# A minibinder against a Rhizobium album DUF4174 protein

An aspartate in a loop of the DUF4174 domain-containing protein from Rhizobium album offered a binder both a charged side chain and a backbone open to hydrogen bonding. Near it lay a helix with alanines and leucines on its face.

Target sequence: MLKSLVTEILGSPVAPQPAAEGLQPFRGLNRVLLIFSDRDNAAAARQENLVLAERDGLAERDMIVLRIRGSAVQPLFGSPPPLDAERLRRDMDVVDGEFCTVLVAKDGTSKLRGGKPVSAGEIFALIDAMLDQEAAALSGAGMKR

Starting 78-residue binder: DDARRYARSFYRQFRRILRDYFRRNPDASRRSQERLKRAMRRYMNEFLRRVRGNQRANDDDYERILREILRKFLSEFI

The two are predicted to dock like this:
């Protein structure tokens, strides 16, 4: 299940995505986890609990955690500047009232998009694997030339 | 001489990462550019220190060291 979800998200036919414009302040500084709230907040609250239990892991990975509900952007971890909820929904193509979790890398591109809560361990493993894979590819290519 | 070859390869990979980052972020400020250049110099210096401290390193050792340091550099930008 976990590997299947990660593979499905990572293997989705994602065209080269433009950098998320609503998250410009975080470029080169933070990874951002966006929690778009469902109408009754049940899935969003579970998502919050799963990730906020691992604050050290969030800090180690330079993460900001935001909940988007209606017109409000509530910082759950970190101290971001004011942000625009509607811009973030447009950036991520998210329908208001439907739960969605999105992980945005420091370069502004989305790396994870899920329709149900994701554990902190899954998020950390995805970030760590992405970094390991890129570093391995670049070091291997560099050594051959 | 092997260390010099690996240092040049290391420099090329760092420049590639920076080039790709700025391609995706064309509006990056001069301050952001300077921060990234300082990070590159910092990790280049770390690479050189580890290479000099391991006189019996083979190609696998150099690739491992390069991978570890590139991972740290990448973690600042993606």
């Amino acid at each position: 299940m976990l590997k299947s979800l990660v593979t499905e998200i990572l293997g989705s036919p994602v065209a080269p995505q433009p950098a998320a414009e609503g998250l410009q302040p975080f470029r080169g500084l933070n990874r951002v986890l966006l929690i778009f709230s469902d109408r009754d907040n049940a899935a969003a609250a579970r998502q919050e609990n799963l990730v906020l239990a691992e604050r050290d892991g969030l800090a180690e990975r330079d993460m900001i955690v935001l909940r988007i509900r209606g017109s409000a952007v509530q910082p759950l971890f970190g101290s971001p500047p004011p942000l625009d909820a509607e811009r973030l929904r447009r950036d991520m193509d998210v329908v208001d009232g439907e739960f969605c979790t999105v992980l945005v890398a420091k370069d502004g591109t989305s790396k994870l998009r899920g329709g149900k809560p994701v554990s902190a361990g899954e998020i950390f493993a995805l970030i760590d694997a992405m970094l390991d894979q890129e570093a391995a590819a670049l070091s291997g290519a560099g050594m051959k030339r | 001489d092997d260390a010099r070859r690996y240092a040049r390869s290391f420099y090329r990979q760092f420049r590639r990462i920076l080039r790709d980052y700025f391609r995706r972020n064309p509006d990056a400020s001069r301050r952001s550019q300077e921060r990234l250049k300082r990070a590159m110099r910092r990790y280049m210096n770390e690479f050189l220190r580890r290479v000099r401290g391991n006189q019996r390193a083979n190609d696998d050792d150099y690739e491992r060291i390069l991978r570890e340091i590139l991972r740290k550099f990448l973690s600042e930008f993606i």

That aspartate, target Asp107, met the binder's first helix and C terminus, while the binder's third helix lay along target Leu131, Ala135, Leu138 and Ser139. Every structure here was predicted, and every binding outcome was inferred from those models rather than measured. Each mutant was made from the best design so far, and all replacements were in the binder.

## p.Arg16Asn, p.Ile17Leu, p.Tyr21His and p.Phe77Trp

Binder Ile17 rested on target Leu138, which Arg16 grazed. Tyr21 hydrogen-bonded to the backbone of target Gly28, and both it and Phe77 engaged target Asp107. Predicted binding was far weaker. The binder shifted, and although Leu17 still met Leu138, His21 and Trp77 lost their predecessors' hydrogen bonds, which probably loosened the hold on the target loops.

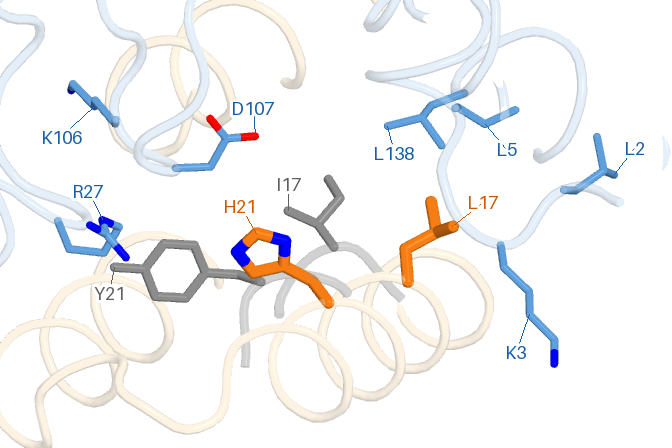
Replacements p.Tyr21His and p.Ile17Leu near target Arg27, Asp107 and Leu138, with old side chains gray, new ones orange and target residues blue. Dashes in these pictures mark polar contacts in a single prediction; the text goes by what most predictions agree on, which may be fewer bonds.

## p.Glu63Lys, p.Arg67Tyr and p.Leu70Phe

In the third helix, Glu63 touched target Ser139 and Met143, Arg67 target Ala135 and Ala136, and Leu70 target Leu138 and Ser139. This mutant was a better predicted binder and was carried forward. Tyr67 covered the same alanines and hydrogen-bonded to target Asp132, Phe70 added Ala135, and Lys63 kept only Met143. Small alanines leave room for flat rings, which may explain the joint gain.

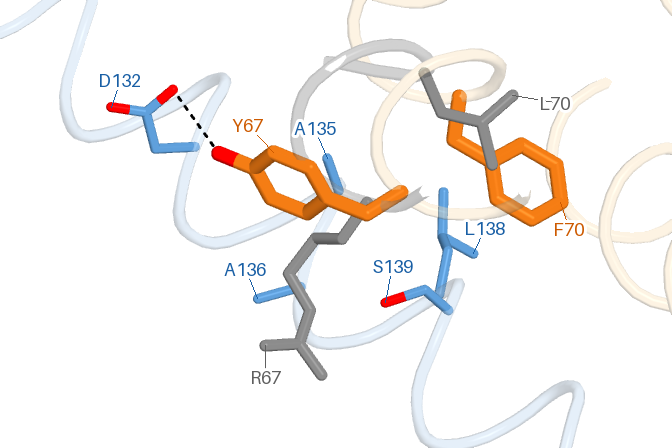
Replacements p.Arg67Tyr and p.Leu70Phe beside target Asp132, Ala135 and Leu138.

## p.Tyr6Arg, p.Arg12Tyr, p.Arg35Tyr and p.Asp59Pro

Tyr6 and Asp59 had lain against target Met143, Arg12 had no steady partner, and Arg35 in the second helix bonded to the backbone of target Gly28. The replacements were expected to reduce affinity greatly. No reliable complex emerged, though proline may have disturbed the third helix, or tyrosine may have forfeited the Gly28 bond.

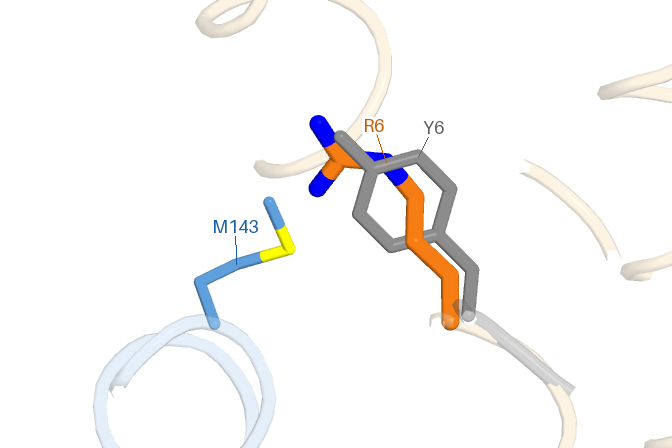
Replacement p.Tyr6Arg, overlaid on the earlier pose, near target Met143.

## p.Leu36Ile, p.Leu74Tyr and p.Glu76Ile

Leu74 nestled among target Glu134, Ala135 and Leu138, the Glu76 backbone bonded to target Lys106, and Leu36 lacked lasting contact. The result was a far poorer predicted binder. In a shifted pose Tyr74 retained only Glu134, suggesting that its ring was too large for the leucine's niche.

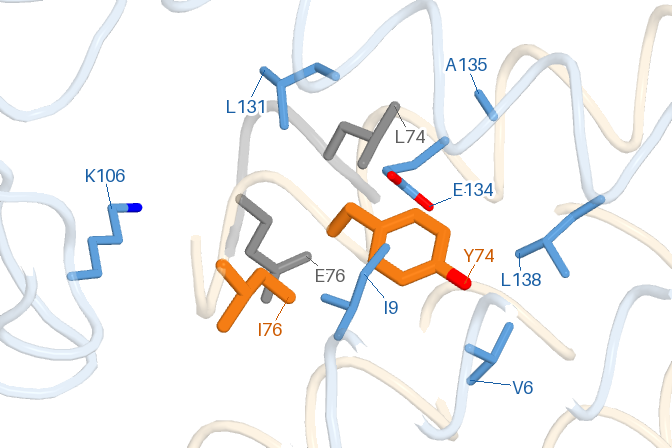
Replacements p.Leu74Tyr and p.Glu76Ile with target Lys106, Glu134 and Leu138.

## p.Leu18Arg, p.Phe22Leu and p.Asn25Gln

Leu18 and Phe22 in the first helix had no steady partners, whereas loop residue Asn25 hydrogen-bonded to target Arg27 and Asp107. Predicted binding was about the same, and the mutant was not kept. Gln25 leaned on Arg27 without those bonds, so they probably contributed little.

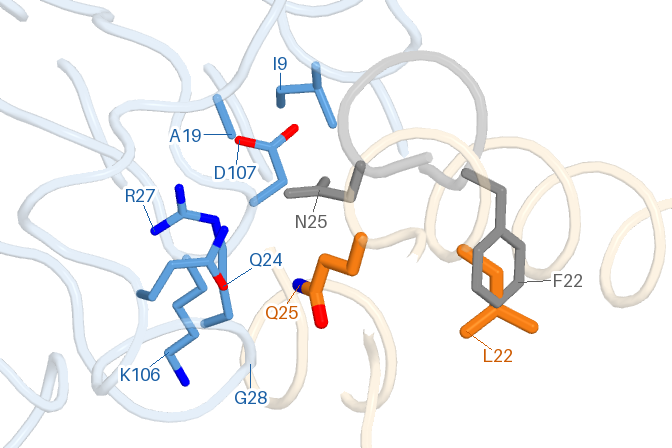
Replacements p.Asn25Gln and p.Phe22Leu near target Arg27 and Asp107.

## p.Arg24Glu, p.Arg38Lys and p.Leu66Phe

Loop residue Arg24 formed a salt bridge with target Asp107, Leu66 touched target Ser139 and Met143, and Arg38 made no lasting contact. Predicted binding became far weaker, with no dependable pose. Repulsion between the new glutamate and Asp107 was a plausible cause, as was crowding by Phe66.

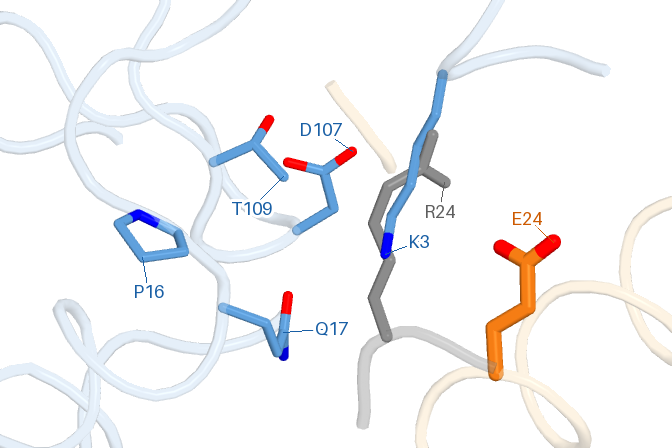
Replacement p.Arg24Glu with target Asp107 and Thr109.

## p.Tyr62His, p.Lys63Arg and p.Glu76Met

Lys63 rested on target Met143, Tyr62 brushed it, and Glu76 held target Lys106 through its backbone. This combination was expected to reduce affinity. Arg63 moved to target Ser139, His62 lost contact, and Met76 only skimmed the target. Backbone bonds from binder Ser75 and Ile78 also rearranged, so a less favorable fit at the C terminus may have contributed.

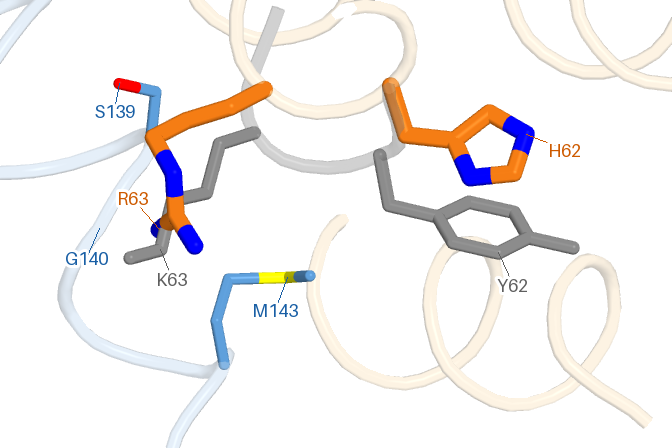
Replacements p.Lys63Arg and p.Tyr62His near target Ser139, Gly140 and Met143.

## p.Asn25His, p.Tyr67Leu and p.Ser75Gly

Asn25 bonded to target Arg27 and Asp107, Tyr67 to target Asp132, and the Ser75 backbone to target Arg31 and Lys106. The mutant was a much poorer predicted binder and could not be placed with confidence. Leucine lacks tyrosine's hydroxyl and glycine tends to fray helices, either of which could have mattered.

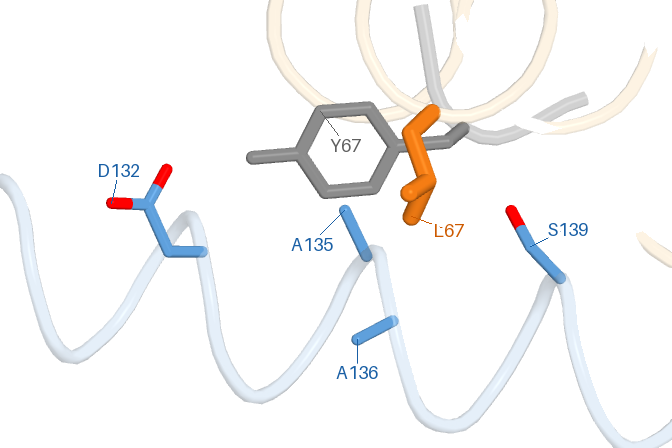
Replacement p.Tyr67Leu with target Asp132, Ala135 and Ala136.

## p.Gln33Tyr, p.Arg35Val and p.Tyr67Arg

Gln33 had no regular partner, Arg35 bonded to target Gly28, and Tyr67 covered target Asp132, Ala135 and Ala136. A large reduction in affinity was expected, and the pose was uncertain. Arginine had been tolerated at position 67 in the starting design, so suspicion also fell on Val35, whose side chain cannot hydrogen-bond and suits helices poorly.

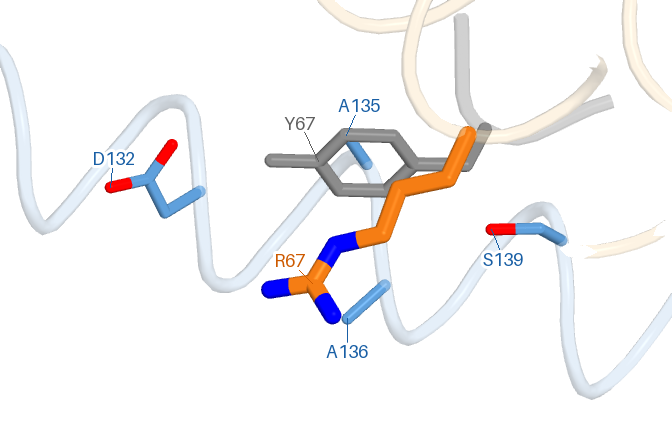
Replacement p.Tyr67Arg with target Asp132, Ala135 and Ala136.

## p.Arg19Val, p.Phe22Trp and p.Arg35Ala

Of these residues, only Arg35 steadily engaged the target, at Gly28. Predicted binding was weaker. The binder shifted, Trp22 grazed target Leu10, Ser12 and Val14, and Ala35 lost contact. New bonds elsewhere apparently did not make up for the missing arginine.

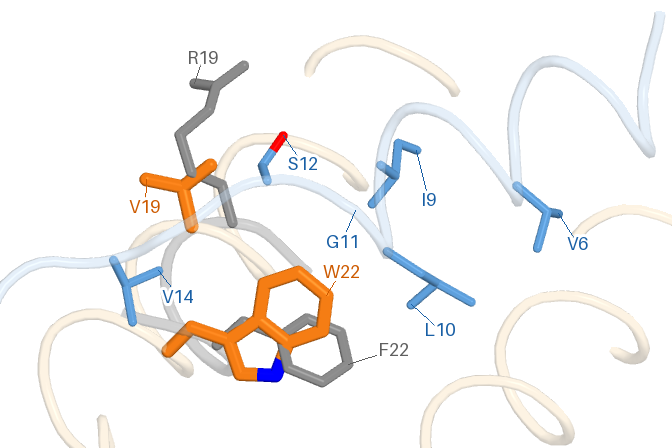
Replacements p.Phe22Trp and p.Arg19Val near target Leu10, Ser12 and Val14.

## p.Tyr11Asn, p.Arg35Lys and p.Phe70Met

Tyr11 lacked a steady contact, Arg35 held target Gly28, and Phe70 spanned target Ala135, Leu138 and Ser139. These replacements gave a poorer predicted binder. In the altered pose, Lys35 kept the Gly28 bond but sat near the like charge of target Lys106, while Met70 lost Ser139. Both repulsion and looser packing were possible causes.

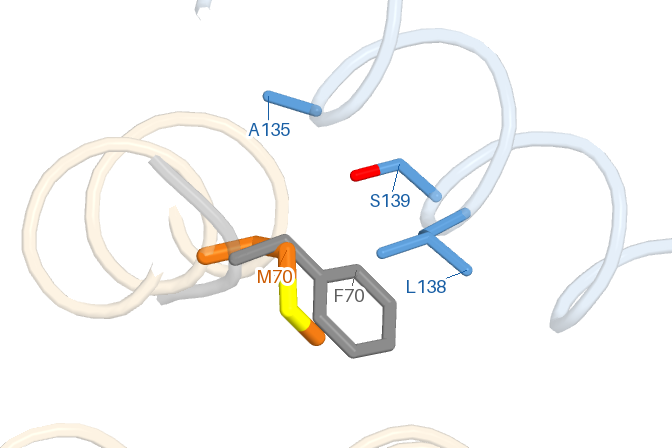
Replacement p.Phe70Met beside target Ala135, Leu138 and Ser139.

## p.Leu66Met

Leu66, in the third helix, lay against target Ser139 and Met143. Its replacement alone was expected to enhance affinity, and the mutant became the best design so far. Met66 touched only Ser139, so the contacts did not explain the gain, though a flexible, unbranched chain may have fitted more easily.

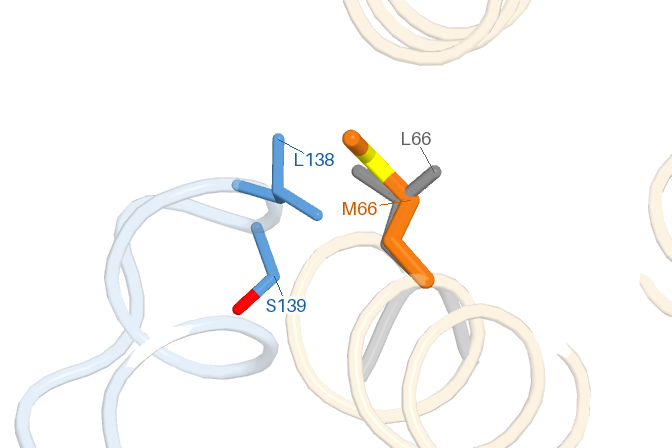
Replacement p.Leu66Met near target Leu138 and Ser139, with the old binder overlaid on the new pose.

## p.Tyr21Phe

Tyr21 bonded to the backbone of target Gly28 and leaned on target Asp107. Removing its hydroxyl left predicted binding essentially unchanged, and tyrosine stayed. Phe21 lay against target Arg27, Gly28 and Asp107, suggesting that ring packing could stand in for the hydrogen bond.

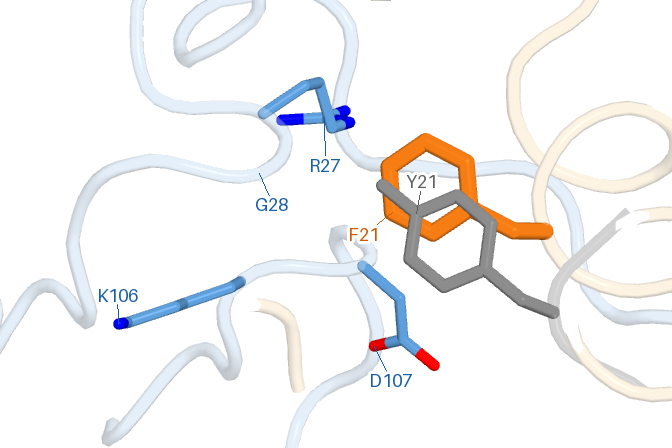
Replacement p.Tyr21Phe among target Arg27, Gly28 and Asp107.

## p.Lys63Val

Lys63 by now only brushed target Ser139 and Gly140. The mutant was a comparable predicted binder and was not adopted. Val63 settled against target Ser139 and Met143, so extra packing at this edge seemed to matter little.

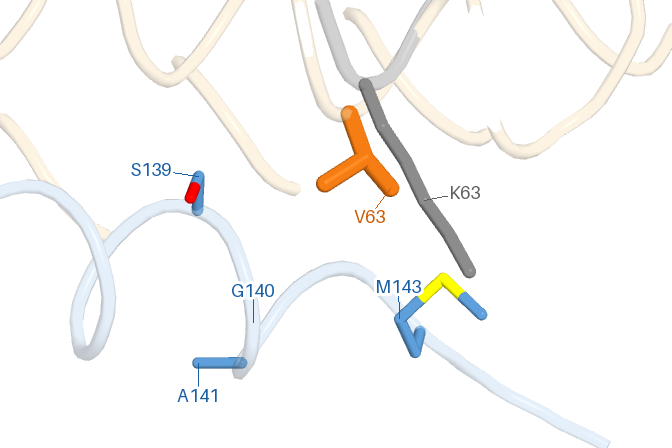
Replacement p.Lys63Val near target Ser139, Gly140 and Met143.

## p.Glu76Leu, p.Phe77Val and p.Ile78Leu

At the C terminus, the Glu76 and Ile78 backbones bonded to target Lys106, while Phe77 skimmed target Gly28, Lys106 and Asp107. Predicted binding was stronger, and all three replacements were kept. Leu76 lost its bond, but Val77 paired backbones with Asp107. Leu78 retained Lys106, bonded to target Arg31 and rested on target Met130 and Leu131. A better-seated terminus was the likely reason.

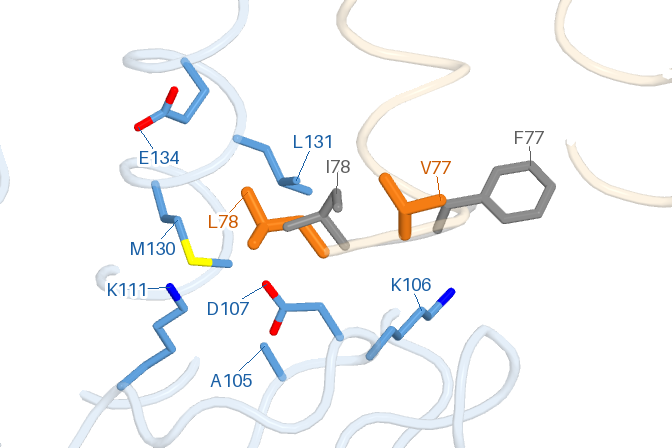
Replacements p.Ile78Leu and p.Phe77Val with target Lys106, Asp107, Met130 and Leu131.

## p.Gln13Lys, p.Tyr21Phe, p.Asn25Pro and p.Ala28Val

Gln13 touched target Ala141, Tyr21 target Gly28 and Asp107, and Asn25 target Arg27 and Asp107. Binder Ala28 had no steady partner. Together the replacements made a better predicted binder, which was carried forward.

The pose shifted, with Lys13 bonding to the backbone of target Leu138, Pro25 meeting target Ala19, and Phe21 and Val28 both lying against target Arg27. Binder Pro26 also reached target Glu21 and Gln24. The new proline may have stiffened the loop in a complementary shape. Since p.Tyr21Phe alone had been neutral, the gain probably required its companions.

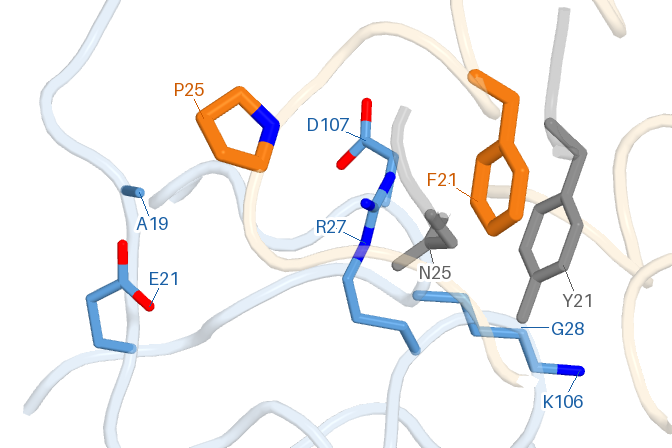
Replacements p.Tyr21Phe and p.Asn25Pro near target Ala19, Arg27 and Asp107.

## p.Lys13Tyr, p.Ile17Leu, p.Phe21Trp and p.Arg71Asp

Lys13 and Ile17 met target Leu138, Phe21 covered target Arg27, Gly28 and Asp107, and Arg71 formed a salt bridge with target Asp132. Predicted binding was much weaker, and no trustworthy pose was found. Asp71 would have faced a like charge, and tryptophan may have crowded the target loops, but neither effect was isolated.

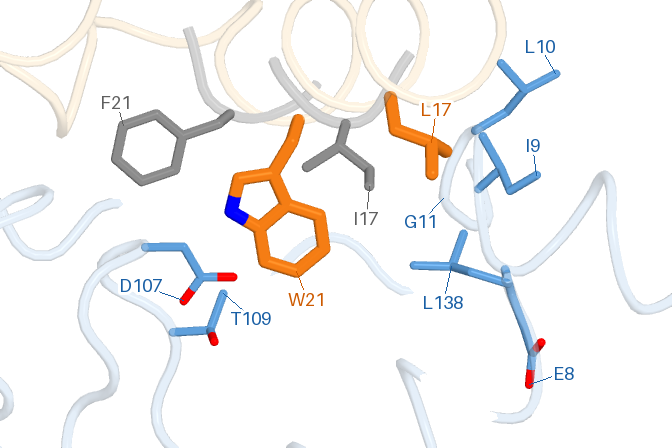
Replacements p.Phe21Trp and p.Ile17Leu, overlaid on the earlier pose, near target Asp107, Thr109 and Leu138.

## The resulting design

The best design overall combined p.Gln13Lys, p.Tyr21Phe, p.Asn25Pro, p.Ala28Val, p.Glu63Lys, p.Leu66Met, p.Arg67Tyr, p.Leu70Phe, p.Glu76Leu, p.Phe77Val and p.Ile78Leu. It was a far better predicted binder than the start, with a confidently modelled interface.

Final sequence: DDARRYARSFYRKFRRILRDFFRRPPDVSRRSQERLKRAMRRYMNEFLRRVRGNQRANDDDYKRIMYEIFRKFLSLVL

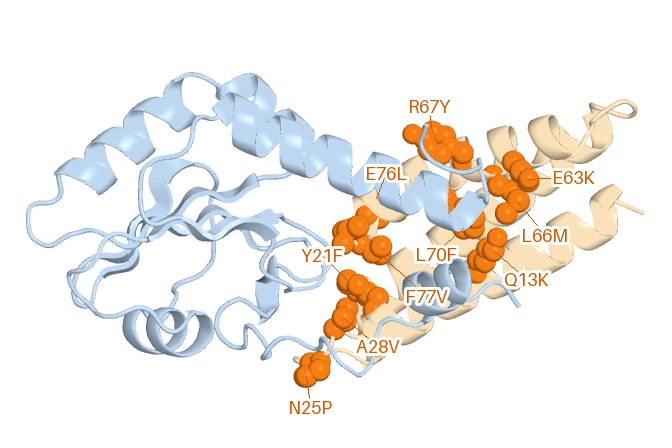
The whole final complex, with the target pale blue, the binder pale orange and side chains that differ from the start as orange spheres.

## What the target wanted

Along the target helix, the predictions favored aromatic rings at binder positions 67 and 70 over the alanines, methionine at 66 and leucine at 74. Binder Tyr67 and Arg71 supplied polar partners for target Asp132, while binder Lys13 and Ile17 covered target Leu138. Only the gain from Met66 was traced to a single replacement.

At the target loops, the predictions favored phenylalanine or tyrosine at binder position 21, arginines at 24 and 35, and a loop bearing Pro25 and Val28 around target Arg27. They also favored an aliphatic C terminus that paired its backbone with target Lys106 and Asp107 and reached target Met130 and Leu131.

The disfavored mutants placed acids at binder position 24 or 71 opposite target aspartates, rings at 66 or 74, or proline or glycine in the third helix, or else gave up Arg35. Each of these came with other replacements, so they remained likely liabilities rather than established causes.